# Redesigning a nanobody against a DUF1659 protein

Our target was a DUF1659 domain-containing protein from Tepidibacter.

Target sequence: MAVVKIPKESLIKLTFSLGLDEHGKEILRKKSLSHVKNDATDDNIYYVAKGISGLQQHTLMDVVRQDNSSLSE

Starting nanobody: QVQLQESGGGLVQAGGSLRLSCAVSGSIDSSYFLGWYRQAPGKQREFVASISSKGGSLYRDSVKGRFTISRDNAKNTVYLQMNSLKPEDTAVYYCNAARYRDGYFDGDDEYWGQGTQVTVSS

The predicted pose of the binder on its target:
């Protein structure tokens, strides 16, 4: 029987800078967006991340898109 | 559920002092840091200080030596002693509880207070 790939919802991981600590290192905050449709475009995901950055008033350092799929018979 | 209530804000002259308090109701475990952020109008919300359940503290560079964070675990309360206040310290100060792991605050597992206004006049 052939193996079928079934796309699952995407997970988006955001990293924000909260400023510098007393040693000059970035103070980082991570946040996830779950339940993102797997057909959402990268552009739209990035605009949502920028919107979240504006609402939280924190500098957006990184946006990671994690796509997942299950494999079954 | 967890709720955070700030108090102690107000108006003070430059060079003065204020002590902020944040009472935590509900249960958080020992992996949560209690801390303070601030936001001036038109600026990004910025980290000020945070303290672990064991007393380890982390400060924003610009407040080190002037601000002291402390925690009373029996009262479930965090304090921010602010000395040598400057007009640029004027902001709404927010209490925060968040897990801290491997160099990051976990934004998916945090709580915020409603804020208390601090105004430093020149």
């Amino acid at each position: 029987m052939a193996v079928v790939k079934i796309p699952k919802e995407s997970l988006i991981k955001l990293t924000f800078s909260l400023g510098l600590d007393e040693h000059g290192k970035e103070i980082l905050r991570k946040k996830s967006l779950s339940h993102v449709k797997n057909d959402a475009t990268d552009d739209n995901i990035y605009y949502v991340a920028k919107g979240i950055s504006g609402l939280q008033q924190h500098t957006l350092m990184d946006v990671v898109r994690q796509d997942n799929s299950s494999l079954s018979e | 559920q967890v709720q955070l209530q700030e108090s102690g804000g107000g108006l003070v002259q430059a060079g003065g002092s204020l002590r902020l308090s944040c009472a935590v109701s509900g249960s958080i475990d020992s992996s949560y840091f209690l801390g303070w952020y601030r936001q001036a109008p038109g600026k990004q919300r910025e980290f000020v200080a945070s303290i672990s359940s064991k007393g380890g503290s982390l400060y924003r560079d610009s407040v080190k030596g002037r601000f002291t964070i402390s925690r009373d675990n029996a009262k479930n309360t965090v304090y921010l002693q602010m000395n040598s206040l400057k007009p640029e310290d004027t902001a709404v100060y927010y209490c925060n509880a968040a897990r801290y792991r491997d160099g990051y605050f976990d934004g998916d597992d945090e709580y915020w207070g409603q804020g208390t206004q601090v105004t430093v006049s020149s």

Every structure and binding outcome here was computed rather than measured.

## 1. Tyrosine 104 to arginine

Carrying tyrosine 104 to arginine in its CDR3 loop, the nanobody was predicted to bind far more weakly than the parent sequence, our name for the best design so far. The tyrosine had rested against the target's Leu28 and Lys30, and with arginine no reliable complex emerged. A charged group may have been hard to accommodate beside that leucine. We kept the starting sequence.

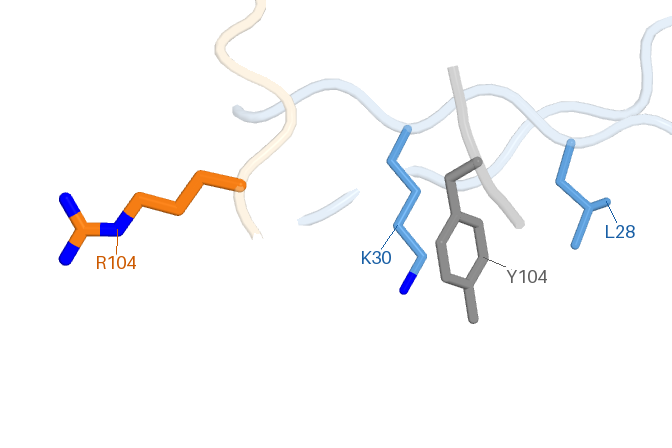
Tyrosine 104 to arginine is overlaid on the parent's pose, with the old side chain gray, the new one orange, and target Leu28 and Lys30 blue. In every panel, a dashed line is a polar contact in that particular model; the text counts only contacts that most of the models share.

## 2. Glycine 56 to serine and glycine 107 to tryptophan

Versus the parent sequence, glycine 56 to serine with glycine 107 to tryptophan was predicted to bind better. Position 56, in CDR2, made no lasting contact either way. In CDR3, Gly107 had offered only backbone hydrogen bonds, to target Lys30 and Lys31.

Now consider the tryptophan. It kept the Lys30 bond and reached the target's strand residues Phe16, Arg29 and Lys31, helix residues Ile52 and Gln56, and loop residue His58. Its broad ring plausibly filled space that glycine had left empty. Next door, binder Asp108 gained a salt bridge to target Lys31 but lost some contact with Ser32. Both substitutions went forward.

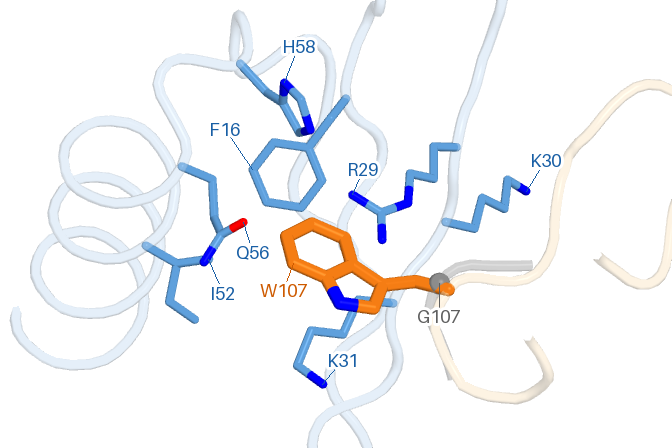
Glycine 107 to tryptophan is shown among target Phe16, Arg29, Lys30, Lys31, Ile52, Gln56 and His58.

## 3. Glycine 103 to glutamine and phenylalanine 105 to tyrosine

The candidate with glycine 103 to glutamine and phenylalanine 105 to tyrosine was expected to hold the target far less tightly than the parent sequence. Gly103 had only grazed target Leu28, whereas Phe105 had lain against Ile27 and Arg29 and paired its backbone with Leu28 and Lys30. The variant could not be placed with confidence. The added hydroxyl or the loss of glycine's flexibility might have disturbed that pairing, and we kept neither change.

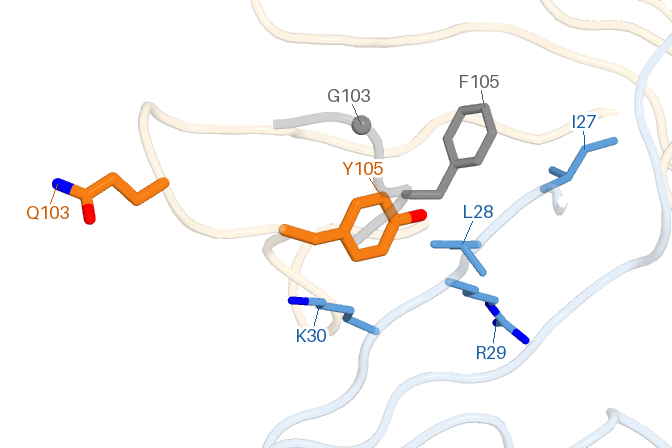
Glycine 103 to glutamine and phenylalanine 105 to tyrosine are overlaid on the parent's pose beside target Ile27 through Lys30.

## 4. Tyrosine 104 to serine and phenylalanine 105 to valine

Carrying tyrosine 104 to serine and phenylalanine 105 to valine, the binder was computed to be much weaker than the parent sequence. Tyr104 had covered target Thr15, Leu28 and Lys30, and Phe105 had covered Ile27 and Arg29. With both rings gone, no convincing binding mode appeared. Lost packing was a reasonable explanation, though we could not divide the blame, and the pair was dropped.

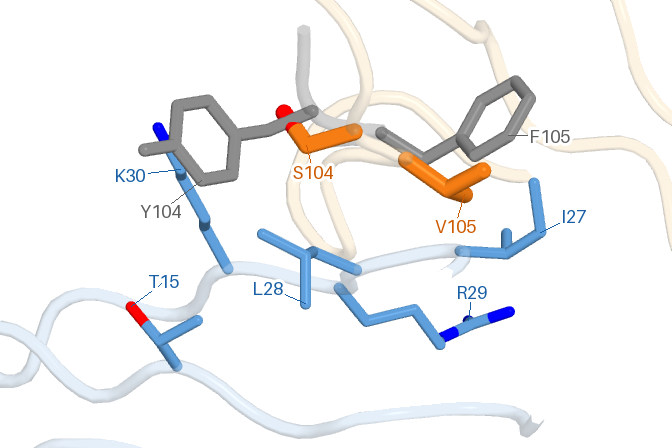
Tyrosine 104 to serine and phenylalanine 105 to valine are shown with target Thr15 and Ile27 through Lys30.

## 5. Tyrosine 59 to lysine

Against the parent sequence, tyrosine 59 to lysine bound better in the prediction. In the parent, this CDR2 tyrosine had only brushed target Asp21 and Glu22. Lysine lay against Glu22, forming a backbone hydrogen bond and a salt bridge with it. Nearby, binder Arg60 and Asp61 gained contacts around target Gly19 and Leu20, although binder Leu58 eased off target Asp21 and Trp107 off His58. The gain may have come from this whole stretch sitting better, as much as from the charge. Lys59 joined the parent sequence.

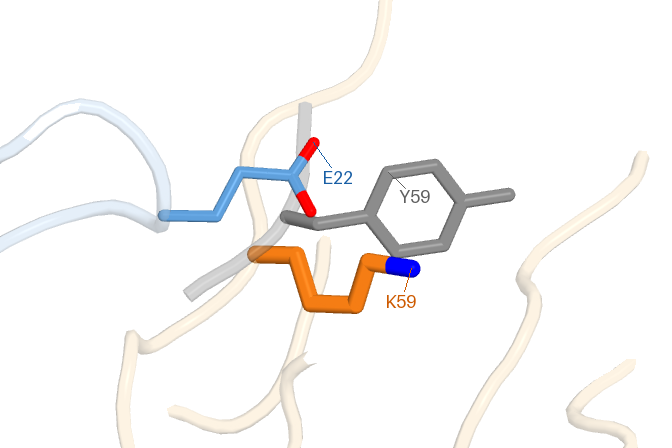
Tyrosine 59 to lysine is shown beside target Glu22.

## 6. Lysine 59 to serine and tyrosine 104 to alanine

Taken as a whole, the variant with lysine 59 to serine and tyrosine 104 to alanine was expected to bind more tightly than the parent sequence. Serine gave up the salt bridge and packing with target Glu22 but kept the backbone bond. Alanine lost target Thr15 yet still touched Leu28 and Lys30, and binder Trp107 regained target His58. Those contacts did not readily explain the gain, but they suggested that neither the lysine's charge nor the tyrosine's ring was essential. We carried both substitutions forward.

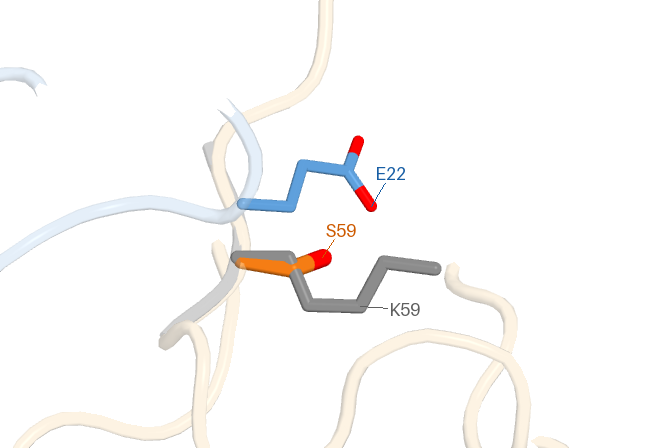
Lysine 59 to serine is shown beside target Glu22.

## 7. Serine 59 to tyrosine and tryptophan 107 to glycine

With serine 59 to tyrosine and tryptophan 107 to glycine, the nanobody was predicted to be a far weaker binder than the parent sequence. Tyrosine kept the backbone bond to target Glu22 and added contact there, but binder Arg60 and Asp61 lost contacts with target Gly19 and Leu20. Glycine bonded through its backbone while surrendering all the tryptophan's packing. New contacts from binder Tyr37 and Leu58 apparently could not compensate, so the parent stood.

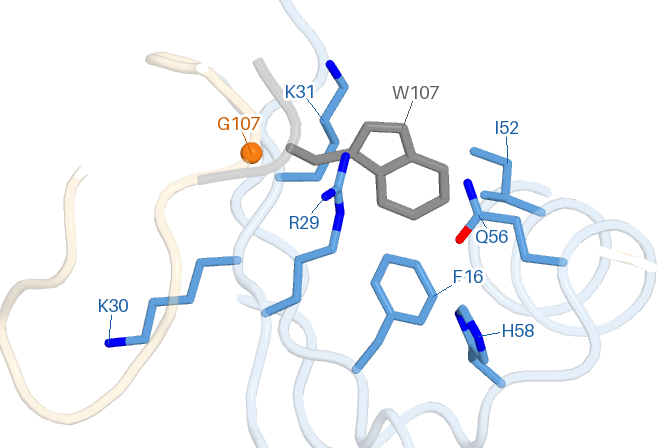
Tryptophan 107 to glycine is shown with target Phe16, Arg29 through Lys31, Ile52, Gln56 and His58.

## 8. Tryptophan 107 to glycine

Versus the parent sequence, tryptophan 107 to glycine by itself was computed to bind worse. The backbone bond to target Lys30 survived, but the ring's contacts with Phe16, Ile52 and their neighbors vanished, apparently outweighing gains by binder Tyr37 and Asp108. Here we had isolated the tryptophan's contribution, and we kept it. The loss was smaller than in the previous candidate, suggesting that Tyr59 had carried a cost of its own.

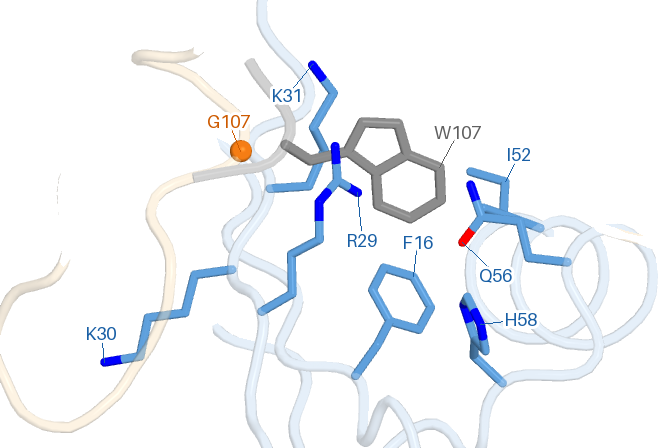
Tryptophan 107 to glycine is shown amid target residues including Phe16, Lys30 and Ile52.

## 9. Serine 59 to lysine and glutamate 110 to leucine

The variant combining serine 59 to lysine and glutamate 110 to leucine was expected to bind less tightly than the parent sequence. Lysine recovered its salt bridge to target Glu22, but leucine, in CDR3, gave up the one to Arg29 and scarcely reached that residue. The binder also shifted, and its Asp108 lost contacts with target Lys31 and Ser32. Since lysine had helped earlier, the missing glutamate was the likelier cause, though it was not tested alone. Neither change was retained.

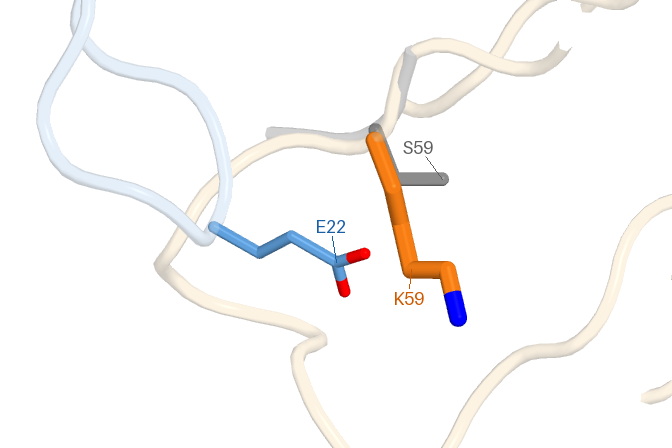
Serine 59 to lysine is shown next to target Glu22.

## 10. Aspartate 102 to glutamine and glutamate 110 to tyrosine

Carrying aspartate 102 to glutamine and glutamate 110 to tyrosine, the binder was modelled as far weaker than the parent sequence. Asp102 had lightly touched target Lys30, and Glu110 had paired with Arg29. Their replacements yielded no trustworthy complex. Removing two negative charges beside such a basic strand may have cost electrostatic attraction, and we kept both acids.

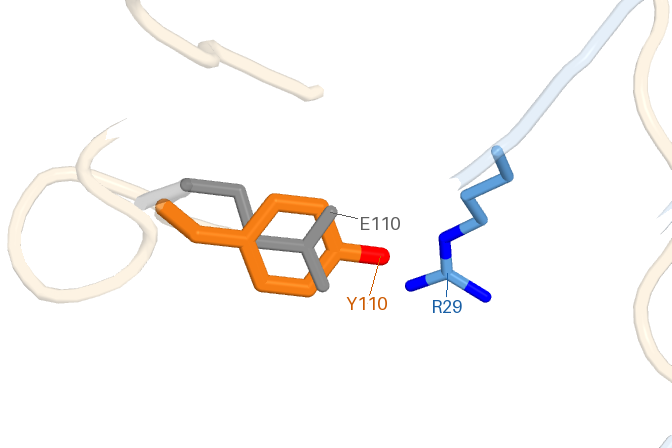
Glutamate 110 to tyrosine is overlaid on the parent's pose beside target Arg29.

## 11. Alanine 104 to aspartate

Compared with the parent sequence, alanine 104 to aspartate was predicted to bind far worse. Alanine had nestled against target Leu28 and Lys30, whereas the variant found no dependable placement. You might have expected an acid to suit that lysine, but charges of both signs had now fared badly here. Perhaps stripping water from a charged group beside Leu28 cost too much. Alanine stayed.

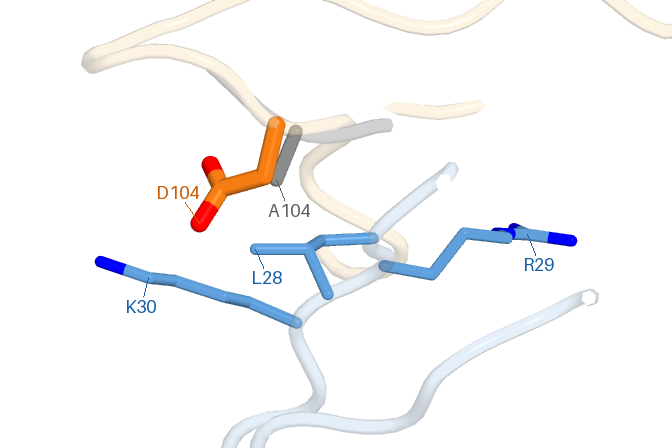
Alanine 104 to aspartate is shown with target Leu28, Arg29 and Lys30.

## 12. Serine 59 to asparagine

Taken alone, serine 59 to asparagine was expected to leave binding about as tight as in the parent sequence. Asparagine preserved the backbone hydrogen bond with target Glu22 and added some packing there, to no evident benefit. Either small polar side chain seemed adequate, so serine remained.

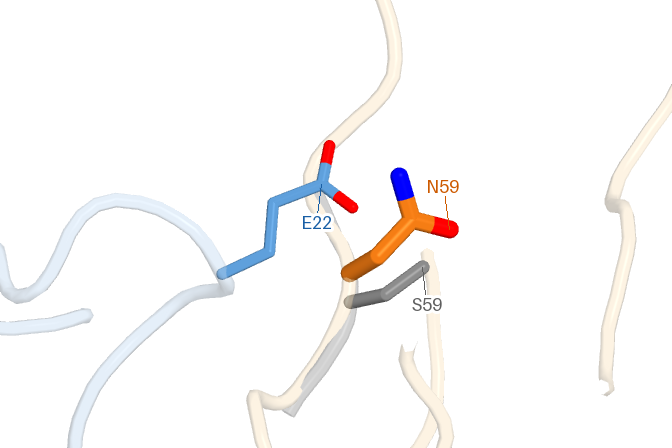
Serine 59 to asparagine is shown beside target Glu22.

## 13. Aspartate 102 to threonine

Carrying aspartate 102 to threonine, the nanobody was computed to be a much weaker binder than the parent sequence. The aspartate had only skimmed target Lys30, yet without it no reliable complex formed. So faint a contact did not explain the result. Asp102 may have supported the loop's shape or its attraction to the basic strand, and we retained it.

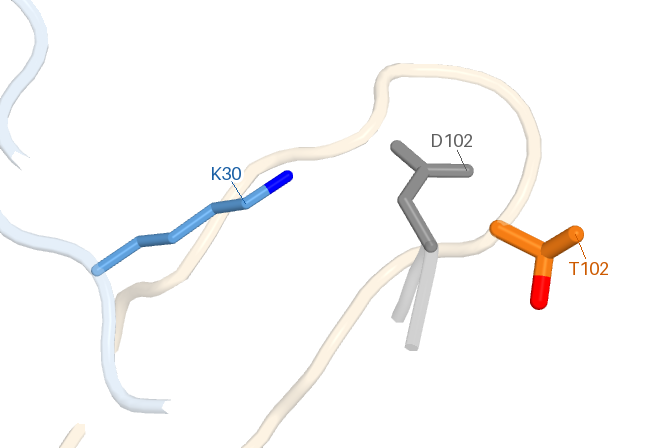
Aspartate 102 to threonine is overlaid on the parent's pose near target Lys30.

## 14. Leucine 58 to valine

Versus the parent sequence, leucine 58 to valine was predicted to bind about equally well. The CDR2 leucine had hardly met target Asp21, while valine settled against both Asp21 and Ile27. Binder Gln44 also gained hydrogen bonds to the target backbone at Gly54 and Gln57. Extra contacts thus brought no clear advantage, and leucine stayed.

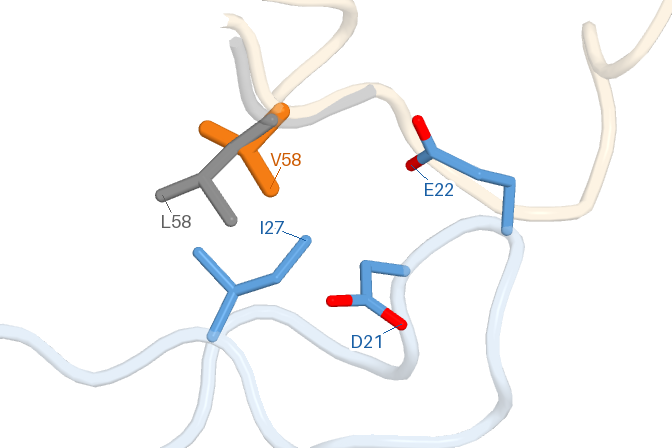
Leucine 58 to valine is shown with target Asp21, Glu22 and Ile27.

## 15. Phenylalanine 105 to valine and aspartate 108 to leucine

The candidate pairing phenylalanine 105 to valine with aspartate 108 to leucine was expected to bind far less tightly than the parent sequence. It removed both the ring that had lain on target Ile27 and Arg29 and the acid that had engaged Lys31 and the Ser32 backbone. Its position on the target became uncertain. Either loss could have been responsible, and we discarded the pair.

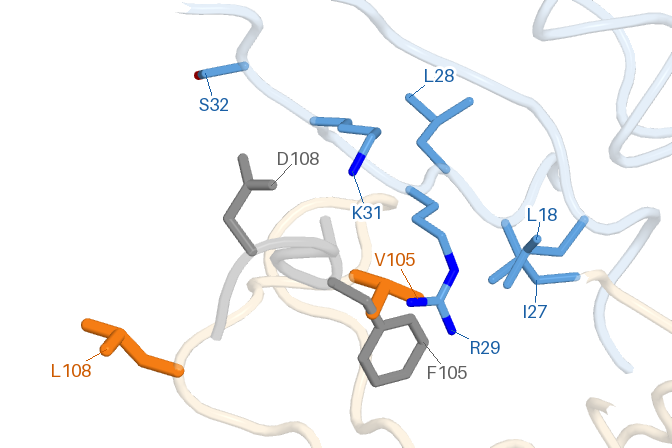
Phenylalanine 105 to valine and aspartate 108 to leucine are shown with target residues including Ile27, Arg29, Lys31 and Ser32.

## 16. Aspartate 106 to serine and aspartate 108 to lysine

Bearing aspartate 106 to serine and aspartate 108 to lysine, the binder was predicted to be far weaker than the parent sequence. Position 106 only grazed target Lys30, before and after. Lys108, however, lost the aspartate's hold on target Lys31 and Ser32, while binder Phe105 and Trp107 lost some packing. Repulsion between the lysines was plausible, although removing the charge at 106 could also have mattered. Both aspartates stayed.

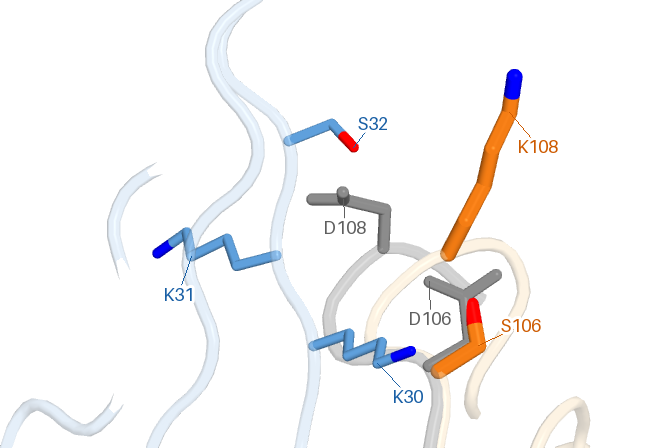
Aspartate 106 to serine and aspartate 108 to lysine are shown with target Lys30, Lys31 and Ser32.

## 17. Aspartate 108 to glutamate

Against the parent sequence, aspartate 108 to glutamate was computed to bind worse. Glutamate preserved the packing and salt bridge with target Lys31 and the hydrogen bond to the Ser32 backbone, so its own contacts did not explain the drop. Binder Trp107 did slip off target His58, hinting that the longer side chain nudged the loop. We kept aspartate.

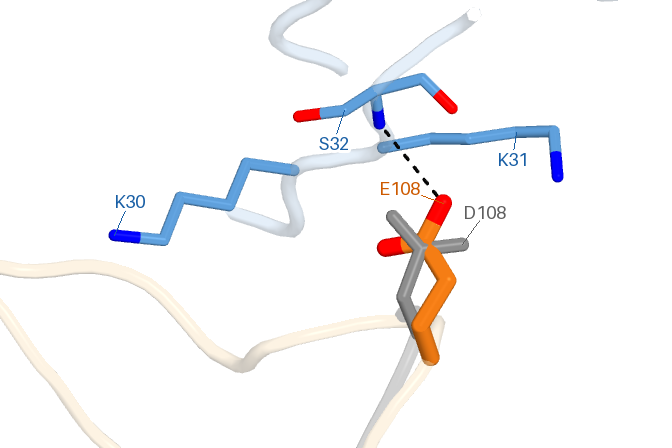
Aspartate 108 to glutamate is shown beside target Lys30, Lys31 and Ser32.

## What the predictions favored

The best design was candidate 6, predicted to bind far better than the start, with a confidently modelled interface. Its net changes were glycine 56 to serine, tyrosine 59 to serine, tyrosine 104 to alanine and glycine 107 to tryptophan.

Final sequence: QVQLQESGGGLVQAGGSLRLSCAVSGSIDSSYFLGWYRQAPGKQREFVASISSKGSSLSRDSVKGRFTISRDNAKNTVYLQMNSLKPEDTAVYYCNAARYRDGAFDWDDEYWGQGTQVTVSS

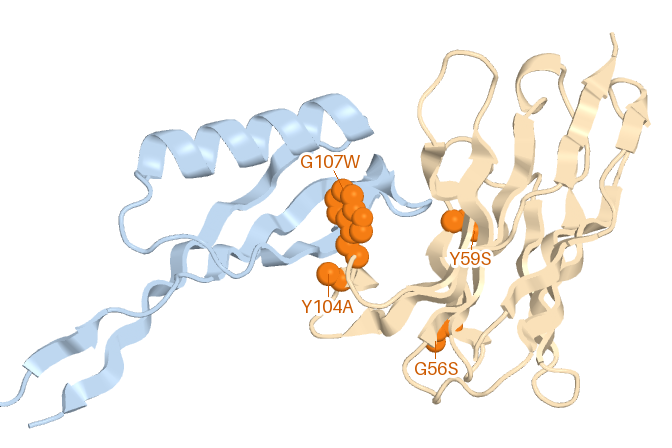
The final complex is shown with the target pale blue, the binder pale orange, and side chains that differ from the start as orange spheres.

So what did this target want? The predictions favored a CDR3 whose backbone paired with the target strand at Leu28 and Lys30, with tryptophan at binder position 107 reaching toward target Phe16 and Ile52. They also favored phenylalanine at 105, although it was only ever replaced alongside another residue. Position 104 suited an uncharged side chain, and alanine was enough.

Around that core, they favored acids facing the basic strand: aspartate over glutamate at 108, aspartate at 102 despite its faint contact, and probably glutamate at 110. A second patch joined binder residues 59 to 61 to the target backbone between Leu18 and Glu22, and a small polar residue sufficed at 59. The binder's framework added untested contacts through Gln44, Phe47 and Lys64.

What the predictions discouraged was placing either charge at 104, removing the rings at 105 or 107, and stripping CDR3 of its acids.